Designing a nanobody against a ChsH2 OB-fold protein

The target is a ChsH2 C-terminal OB-fold domain-containing protein from Leptospiraceae, possibly just one domain of it. The site combines loops with neighboring strands and offers both nonpolar surface and positively charged lysines.

Target sequence: MNTSGELGRTIPAVKCKDCGTPHPKGIAACPACGSMNLEDYEARGTGAIYTYSVNTFVPMGKHKARAPYCMAVVETDDKMRITAIVEMPDANTAKIGDKVQFKAYEDKLTPIFERV

Starting nanobody sequence: QVQLVESGGGLVQPGGSLRLSCAASGIISDIYYMGWYRQAPGKQRELVARSDHLGILIYADSVKGRFTISRDNDKSTVYLQMNSLKPEDTAVYYCNITYDDGYSIEPVASWGQGTQVTVSS

Folding the sequences together gives this model.
């Protein structure tokens, strides 16, 4: 595992070889420049909530047992934006700028962060 | 293996509308990413619209407000509604998904073979 000198877990991700921007795993092409020339990249696992919503009532779906839960776009310290679930004791306390740490992918490709 | 078949392309006048469909056949346990991409002659393939597994949508700037991605889970079908079509929308449109097939340890990706959209005056 390669790290950039930061403590904590890195995020298996991709980087566009043409424009250098980092992105989540599983995408087909770079959203910034359209290139399909993507390479494996270990992104920084620390970051902050960029925007969020709290799902308080979820009658169906694989995430219903998590409700209430925070769904967020996280911006990592190396500027990757990634949509994730952010675990915290009370999801209704979520706010923009909350510091977060990558925990794991669940269900193969669902990113989970935890508020620190 | 999931096979993707795009349909709904064709020739349309500027200002017209088309609805592209992407039918998936095979075992899909869950979809992580689903999206539409396009490639005009002499250009790189580019993202048009994408949905992630949490419902966040991304659209290319050139199509925002005109195109809408959607999904019909009952039929494993992904759609792209294209309104106010312009000549610069002329391209081959490809469907792509990243999914869980219920068997593999890693996520799986599939591309369709594409459907031609031509917008001409």
């Amino acid at each position: 595992m390669n790290t950039s000198g930061e403590l904590g877990r890195t995020i298996p991700a991709v980087k566009c070889k043409d424009c250098g921007t980092p992105h989540p795993k599983g995408i087909a092409a770079c959203p910034a420049c359209g290139s399909m020339n993507l390479e494996d990249y270990e992104a920084r696992g620390t970051g902050a909530i960029y925007t969020y919503s709290v799902n308080t009532f979820v009658p169906m779906g694989k995430h219903k047992a998590r409700a209430p839960y925070c769904m967020a776009v996280v911006e990592t310290d190396d500027k990757m934006r990634i949509t994730a679930i952010v675990e915290m004791p009370d999801a209704n306390t979520a706010k923009i700028g909350d510091k977060v740490q990558f925990k794991a992918y669940e269900d193969k490709l669902t990113p989970i962060f935890e508020r620190v | 293996q999931v096979q993707l078949v795009e349909s709904g392309g064709g020739l349309v006048q500027p200002g017209g509308s088309l609805r592209l469909s992407c039918a998936a056949s095979g075992i899909i346990s869950d979809i992580y990413y689903m999206g539409w991409y396009r490639q005009a002659p002499g250009k790189q393939r580019e993202l048009v619209a994408r949905s992630d597994h949490l419902g966040i949508l991304i659209y290319a700037d050139s199509v925002k407000g005109r195109f809408t991605i959607s999904r019909d889970n009952d039929k494993s079908t992904v759609y792209l509604q294209m309104n106010s079509l312009k000549p610069e929308d002329t391209a081959v449109y490809y469907c792509n998904i990243t999914y869980d097939d219920g068997y593999s340890i890693e996520p799986v990706a599939s591309w369709g073979q594409g459907t031609q959209v031509t917008v001409s005056s």

Residues are numbered sequentially along each chain, not by an antibody scheme. All structures and binding outcomes here are computed rather than measured.

At the start, the binder's CDR1 loop reaches target Gly26, Ile27, Lys62, Asp107 and Leu109. CDR2 lies against target Met71 and Thr83, and CDR3 meets target Gly26, Lys108 and Leu109. The framework covers target Ala28, Ala29, Pro31 and Met36. Each round alters the working design, meaning the best so far, and its substitutions are kept only if they improve the prediction.

What happens on changing binder aspartate 30 to asparagine, tyrosine 32 to arginine and histidine 53 to tyrosine? Predicted binding is greatly reduced. In CDR1, Asp30 had a salt bridge with target Lys62, while Tyr32 hydrogen-bonded to the target's Asp107 backbone and lay against Leu109. His53 in CDR2 only grazed target Thr110 and Pro111. The variant cannot be placed reliably, so its contacts are unknown. Losing the CDR1 interactions may matter, but no single substitution can be blamed.

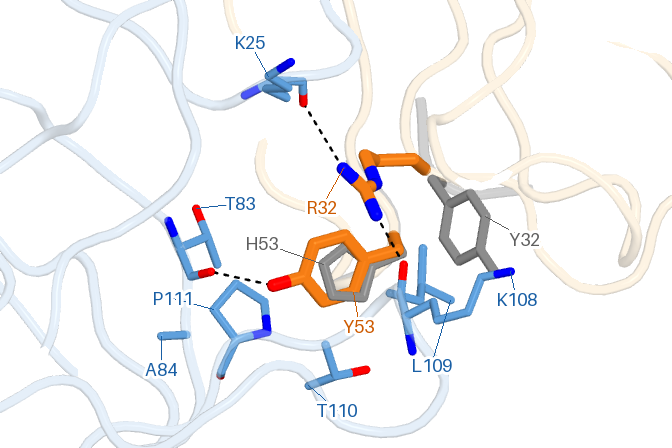
Tyrosine 32 to arginine and histidine 53 to tyrosine near target Leu109, Thr110 and Pro111, with old side chains gray, new ones orange and target residues blue. Each close-up shows one of several predicted models, with close polar atoms joined by dashes; the description keeps to bonds found in a majority of the models.

How does the binder fare with asparagine 96 to histidine, in CDR3? The substitution is computed to be favorable, and His96 joins the working design. Asn96 hardly reached target Ala28, whereas histidine rests against it. The larger, flat ring probably fills space beside the alanine's small methyl group.

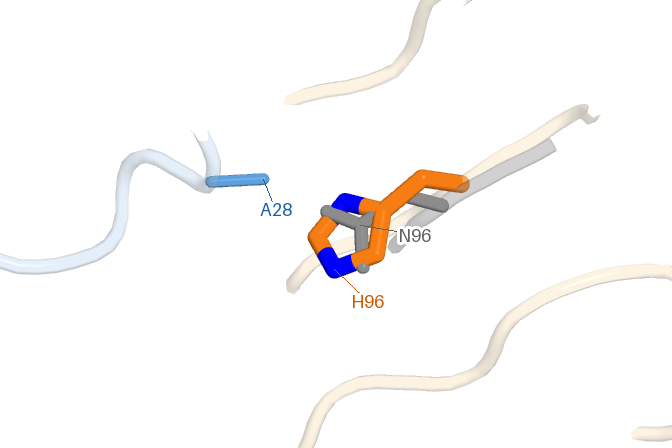
Asparagine 96 to histidine, with target Ala28.

What about histidine 53 to valine and isoleucine 56 to valine, in the binder's CDR2? Predicted binding is improved, and both are kept. Position 53 trades a faint contact with target His63 for a nonpolar fit against Leu109. The shortened residue 56 leaves target Val73 and only brushes Met71 and Thr83. Valine against leucine is a plausible source of the gain, though the substitutions are not tested separately.

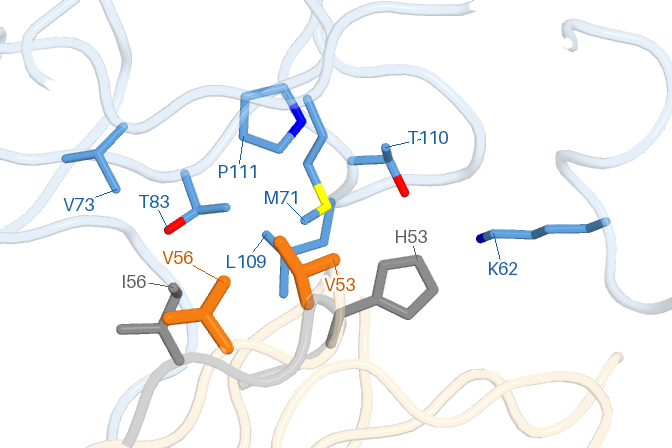
Histidine 53 to valine and isoleucine 56 to valine, with target Met71, Val73, Thr83 and Leu109.

What follows from binder valine 53 to histidine, valine 56 to isoleucine and threonine 98 to valine? The set is predicted to be very harmful, and no dependable complex emerges. It undoes the previous round, removing Val53 from beside target Leu109, and replaces Thr98, which touched target Gly26 and hydrogen-bonded to its backbone. Since His53 and Ile56 were tolerated earlier, suspicion falls on Val98, which has threonine's shape without its hydroxyl.

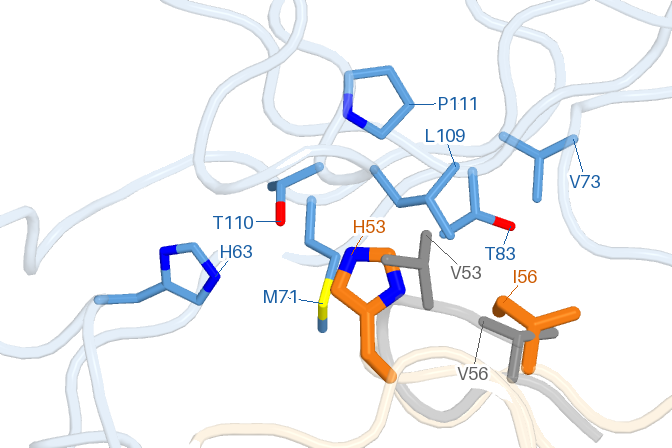
Valine 53 to histidine and valine 56 to isoleucine, with target His63, Val73 and Leu109.

What does threonine 98 to phenylalanine do on its own in the binder's CDR3? It is computed to be strongly unfavorable. The ring contacts target Gly26 and Leu109, but the backbone hydrogen bond disappears and binder Pro107 loses touch with Leu109. In these surroundings, the bulky ring may displace its neighbors.

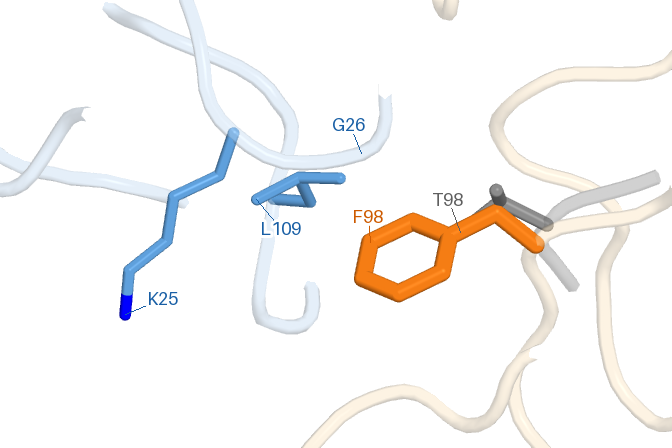
Threonine 98 to phenylalanine, with target Lys25, Gly26 and Leu109.

What if binder tyrosine 32 to glycine and tyrosine 33 to isoleucine accompany threonine 98 to phenylalanine? Predicted binding is improved, and all three enter the working design. Gly32 gives up tyrosine's hydrogen bond to target Asp107 and most of its contact with Leu109. Ile33 keeps target Gly26 but leaves Ile27 and Leu109. Phe98 now lies across target Lys25, Gly26 and Leu109. Elsewhere, binder Asp30 reaches target Leu109, and framework Tyr37 and Gln44 gain hydrogen bonds to the target backbone at Ala28 and Gly34, respectively.

The same phenylalanine thus fares differently with different neighbors. Shrinking the CDR1 side chains probably makes room for the ring and lets the framework settle against the target.

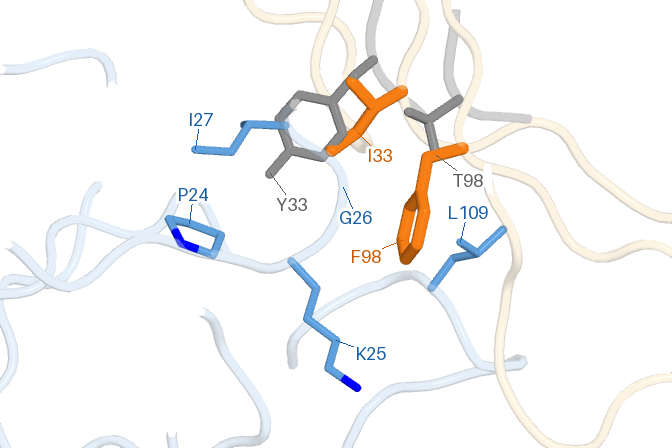
Tyrosine 33 to isoleucine and threonine 98 to phenylalanine, with target Lys25, Gly26, Ile27 and Leu109.

How does binder phenylalanine 98 to glycine turn out? Predicted binding is sharply reduced, with no trustworthy placement on the target. Removing the side chain that spanned target Lys25, Gly26 and Leu109 likely leaves a cavity and may loosen CDR3.

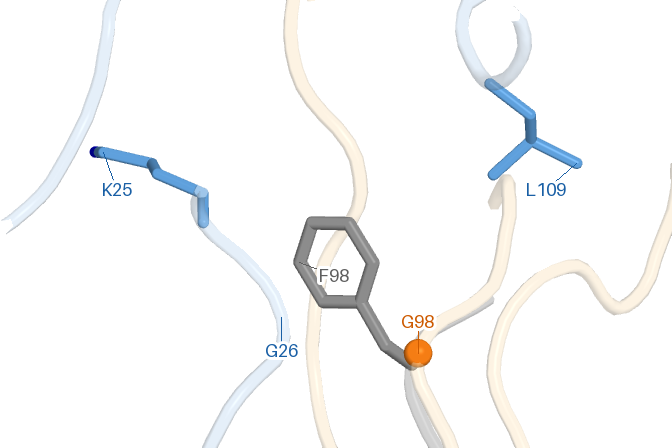
Phenylalanine 98 to glycine, with target Lys25, Gly26 and Leu109.

And binder phenylalanine 98 to leucine? This is predicted to be harmful, though less so than glycine. Leucine still meets target Gly26 and Leu109 but misses Lys25, and binder Gln44 loses its bond to target Gly34. Nonpolar character apparently does not make up for the ring's reach.

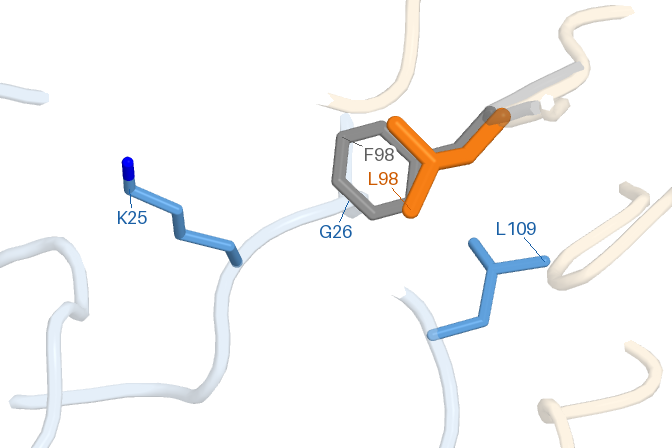
Phenylalanine 98 to leucine, with target Lys25, Gly26 and Leu109.

What comes of binder arginine 50 to threonine, aspartate 52 to isoleucine and glutamate 106 to arginine? Predicted binding is essentially unchanged, so the working design stays. In CDR2, Thr50 touches target Ile27 as arginine did, and Ile52 exchanges a hydrogen bond to target Thr83 for contact with Ile27. In CDR3, Arg106 forfeits the salt bridge to target Lys25 and only skims Pro12. Binder Leu54 gains target Thr110, while binder Val53 leaves Leu109 and the Gln44 bond goes. New nonpolar contacts may offset the losses.

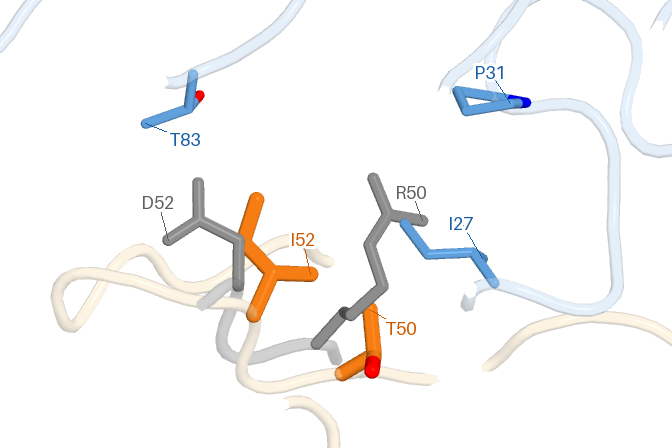
Aspartate 52 to isoleucine and arginine 50 to threonine, with target Ile27, Pro31 and Thr83.

What is the effect of binder valine 53 to histidine, histidine 96 to asparagine and isoleucine 105 to proline? Together they are computed to be highly unfavorable. His53 touches target Thr110 and Pro111 as well as Leu109, but Asn96 has no lasting hold on target Ala28, and the binder's Gln44 bond is lost. Residue 105 only grazes target Lys108 either way. Reversing earlier gains probably contributes, and proline may also constrain CDR3.

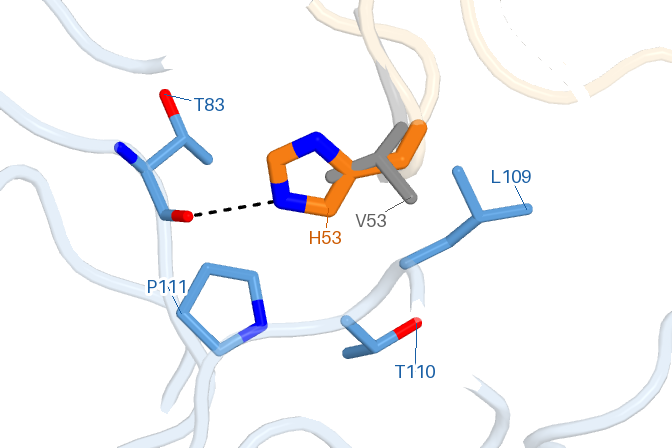
Valine 53 to histidine, with target Leu109, Thr110 and Pro111.

How does the binder respond to phenylalanine 98 to glutamine? Predicted binding is reduced. Like leucine, glutamine retains target Gly26 and Leu109 without reaching Lys25, and the binder's Gln44 bond again disappears. A flexible polar amide seems a poor replacement for a broad nonpolar face.

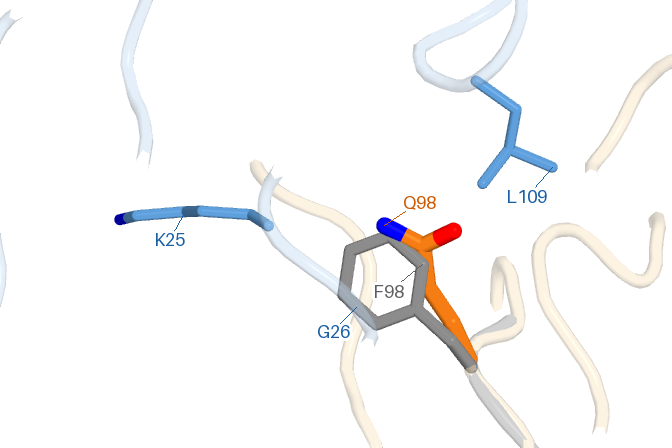
Phenylalanine 98 to glutamine, with target Lys25, Gly26 and Leu109.

What if binder leucine 54 to tryptophan and isoleucine 105 to alanine join phenylalanine 98 to glutamine? The combination is predicted to be very harmful. Trp54 keeps leucine's contacts with target Met71, Thr83, Ala84 and Ile85, adding Thr110 and a hydrogen bond to the Thr83 backbone, and binder Ile33 gains target Ile27. However, binder Asp52 loses its bond to Thr83, Val53 leaves target Leu109, and the Gln44 bond breaks. Gln98 again misses target Lys25, while Ala105 remains marginal at Lys108. The drop exceeds that for glutamine alone, perhaps because tryptophan disturbs its CDR2 neighbors, though alanine could contribute.

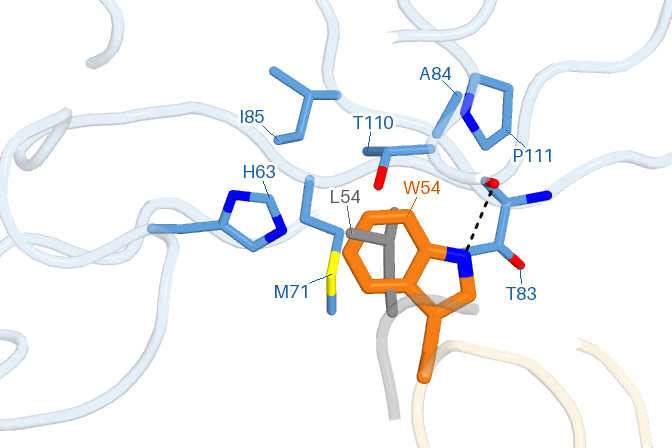
Leucine 54 to tryptophan, with target Met71, Thr83, Ala84, Ile85 and Thr110.

Where does binder phenylalanine 98 to valine lead? It is computed to be unfavorable. Valine reaches only target Gly26, apparently too short for Lys25 and Leu109. Binder Asp30 also slips off target Leu109, and binder Gln44 loses its hydrogen bond.

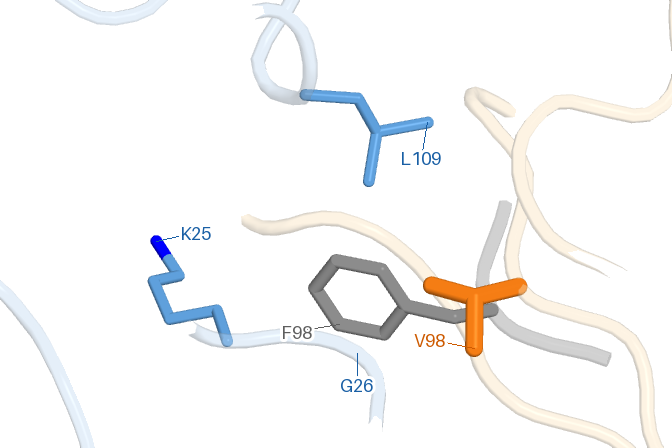
Phenylalanine 98 to valine, with target Lys25, Gly26 and Leu109.

What results from binder glycine 32 to valine, isoleucine 33 to arginine and arginine 50 to serine? Predicted binding is reduced. Val32 settles against target Leu109, and Arg33 touches target Ile27 as well as Gly26, while Ser50 lets go of Ile27. Binder Leu54 and Val56 gain target Thr110 and Thr83, respectively. Yet binder Phe98 loses target Leu109, and Pro107 loses both Lys108 and Leu109. Larger CDR1 residues may be competing with CDR3 for the same surface.

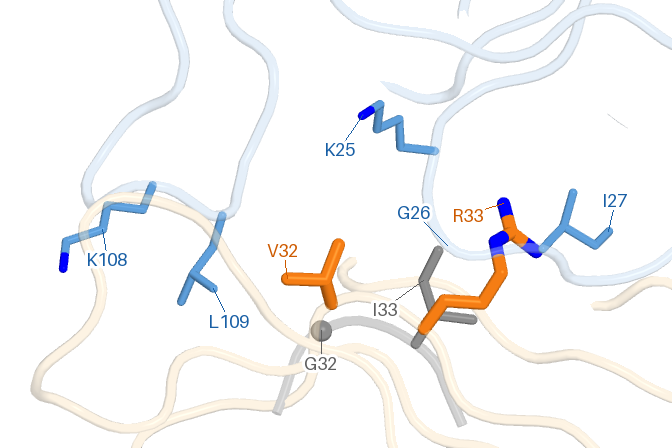
Isoleucine 33 to arginine and glycine 32 to valine, with target Gly26, Ile27 and Leu109.

How do aspartate 30 to asparagine and glycine 32 to threonine fare in the binder's CDR1? The pair is predicted to be harmful. Neutral Asn30 loses the salt bridge with target Lys62, now scarcely touching it, and leaves Leu109. Thr32, like glycine, only brushes target Leu109. The missing charge is the likelier cause, although it is not isolated.

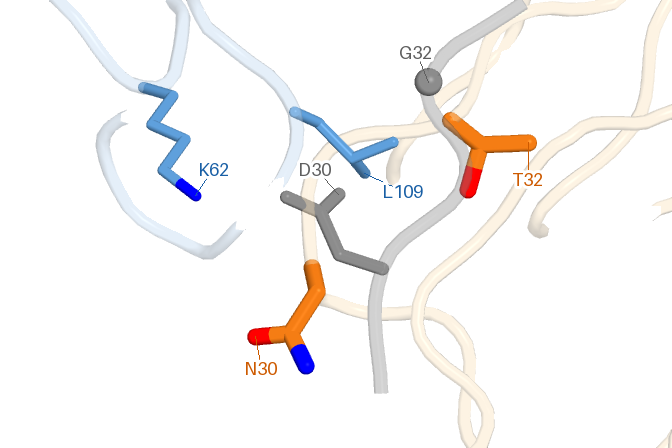
Aspartate 30 to asparagine and glycine 32 to threonine, with target Lys62 and Leu109.

What happens with proline 107 to arginine, in the binder's CDR3? Predicted binding is greatly reduced. Arginine keeps proline's contacts with target Lys108 and Leu109 and adds hydrogen bonds to the target backbone at Asp107 and Lys108. Binder Leu54 gains target His63, while binder Asp30 leaves Leu109 and the Gln44 bond goes. These contacts do not explain so large a drop. Proline's rigidity may shape the loop, or a positive charge may sit poorly beside Lys108.

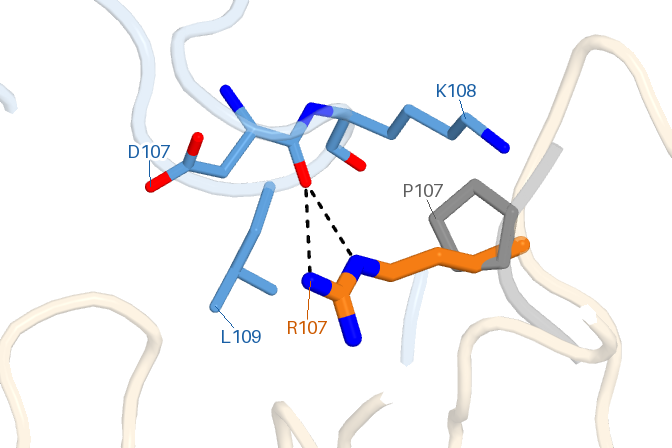
Proline 107 to arginine, with target Asp107, Lys108 and Leu109.

The best design overall is the working design from round six, carrying Gly32, Ile33, Val53, Val56, His96 and Phe98. Its predicted binding is greatly improved over the start, and its interface is modelled with moderate confidence.

Final nanobody sequence: QVQLVESGGGLVQPGGSLRLSCAASGIISDIGIMGWYRQAPGKQRELVARSDVLGVLIYADSVKGRFTISRDNDKSTVYLQMNSLKPEDTAVYYCHIFYDDGYSIEPVASWGQGTQVTVSS

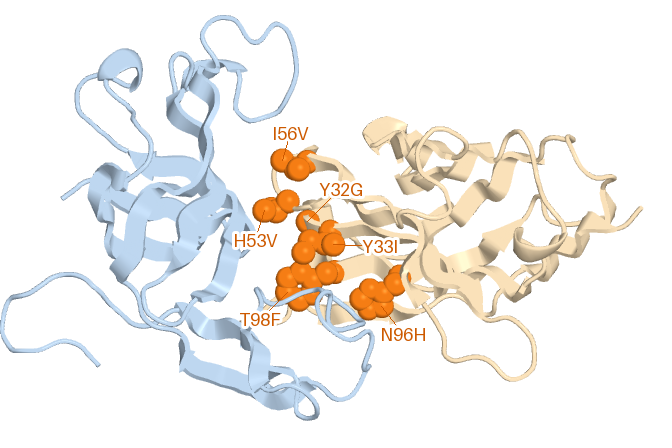
The final complex, with the target pale blue, the binder pale orange and side chains that differ from the start as orange spheres.

For this target, the predictions favor phenylalanine at binder position 98, spanning target Lys25, Gly26 and Leu109, provided it comes with smaller residues in place of the tyrosines at 32 and 33. They also favor histidine at 96 against target Ala28, and the valine pair at 53 and 56, with Val53 against target Leu109. The preferred design retains nonpolar Leu54 on the target's strands and Pro107 against target Lys108 and Leu109.

Around this core, acidic binder residues Asp30, Asp100 and Glu106 pair with target Lys62, Lys108 and Lys25, respectively, though Asp100 is untested and Glu106 is replaceable as part of one combination. Framework Tyr37, Gln44, Arg45 and Trp111, also untested, hold the target loop from Ala28 to Met36. The predictions disfavor smaller replacements for Phe98, bulky CDR1 residues alongside it, and arginine at 107, and they suggest caution with any added contact that comes at the expense of a neighbor's fit.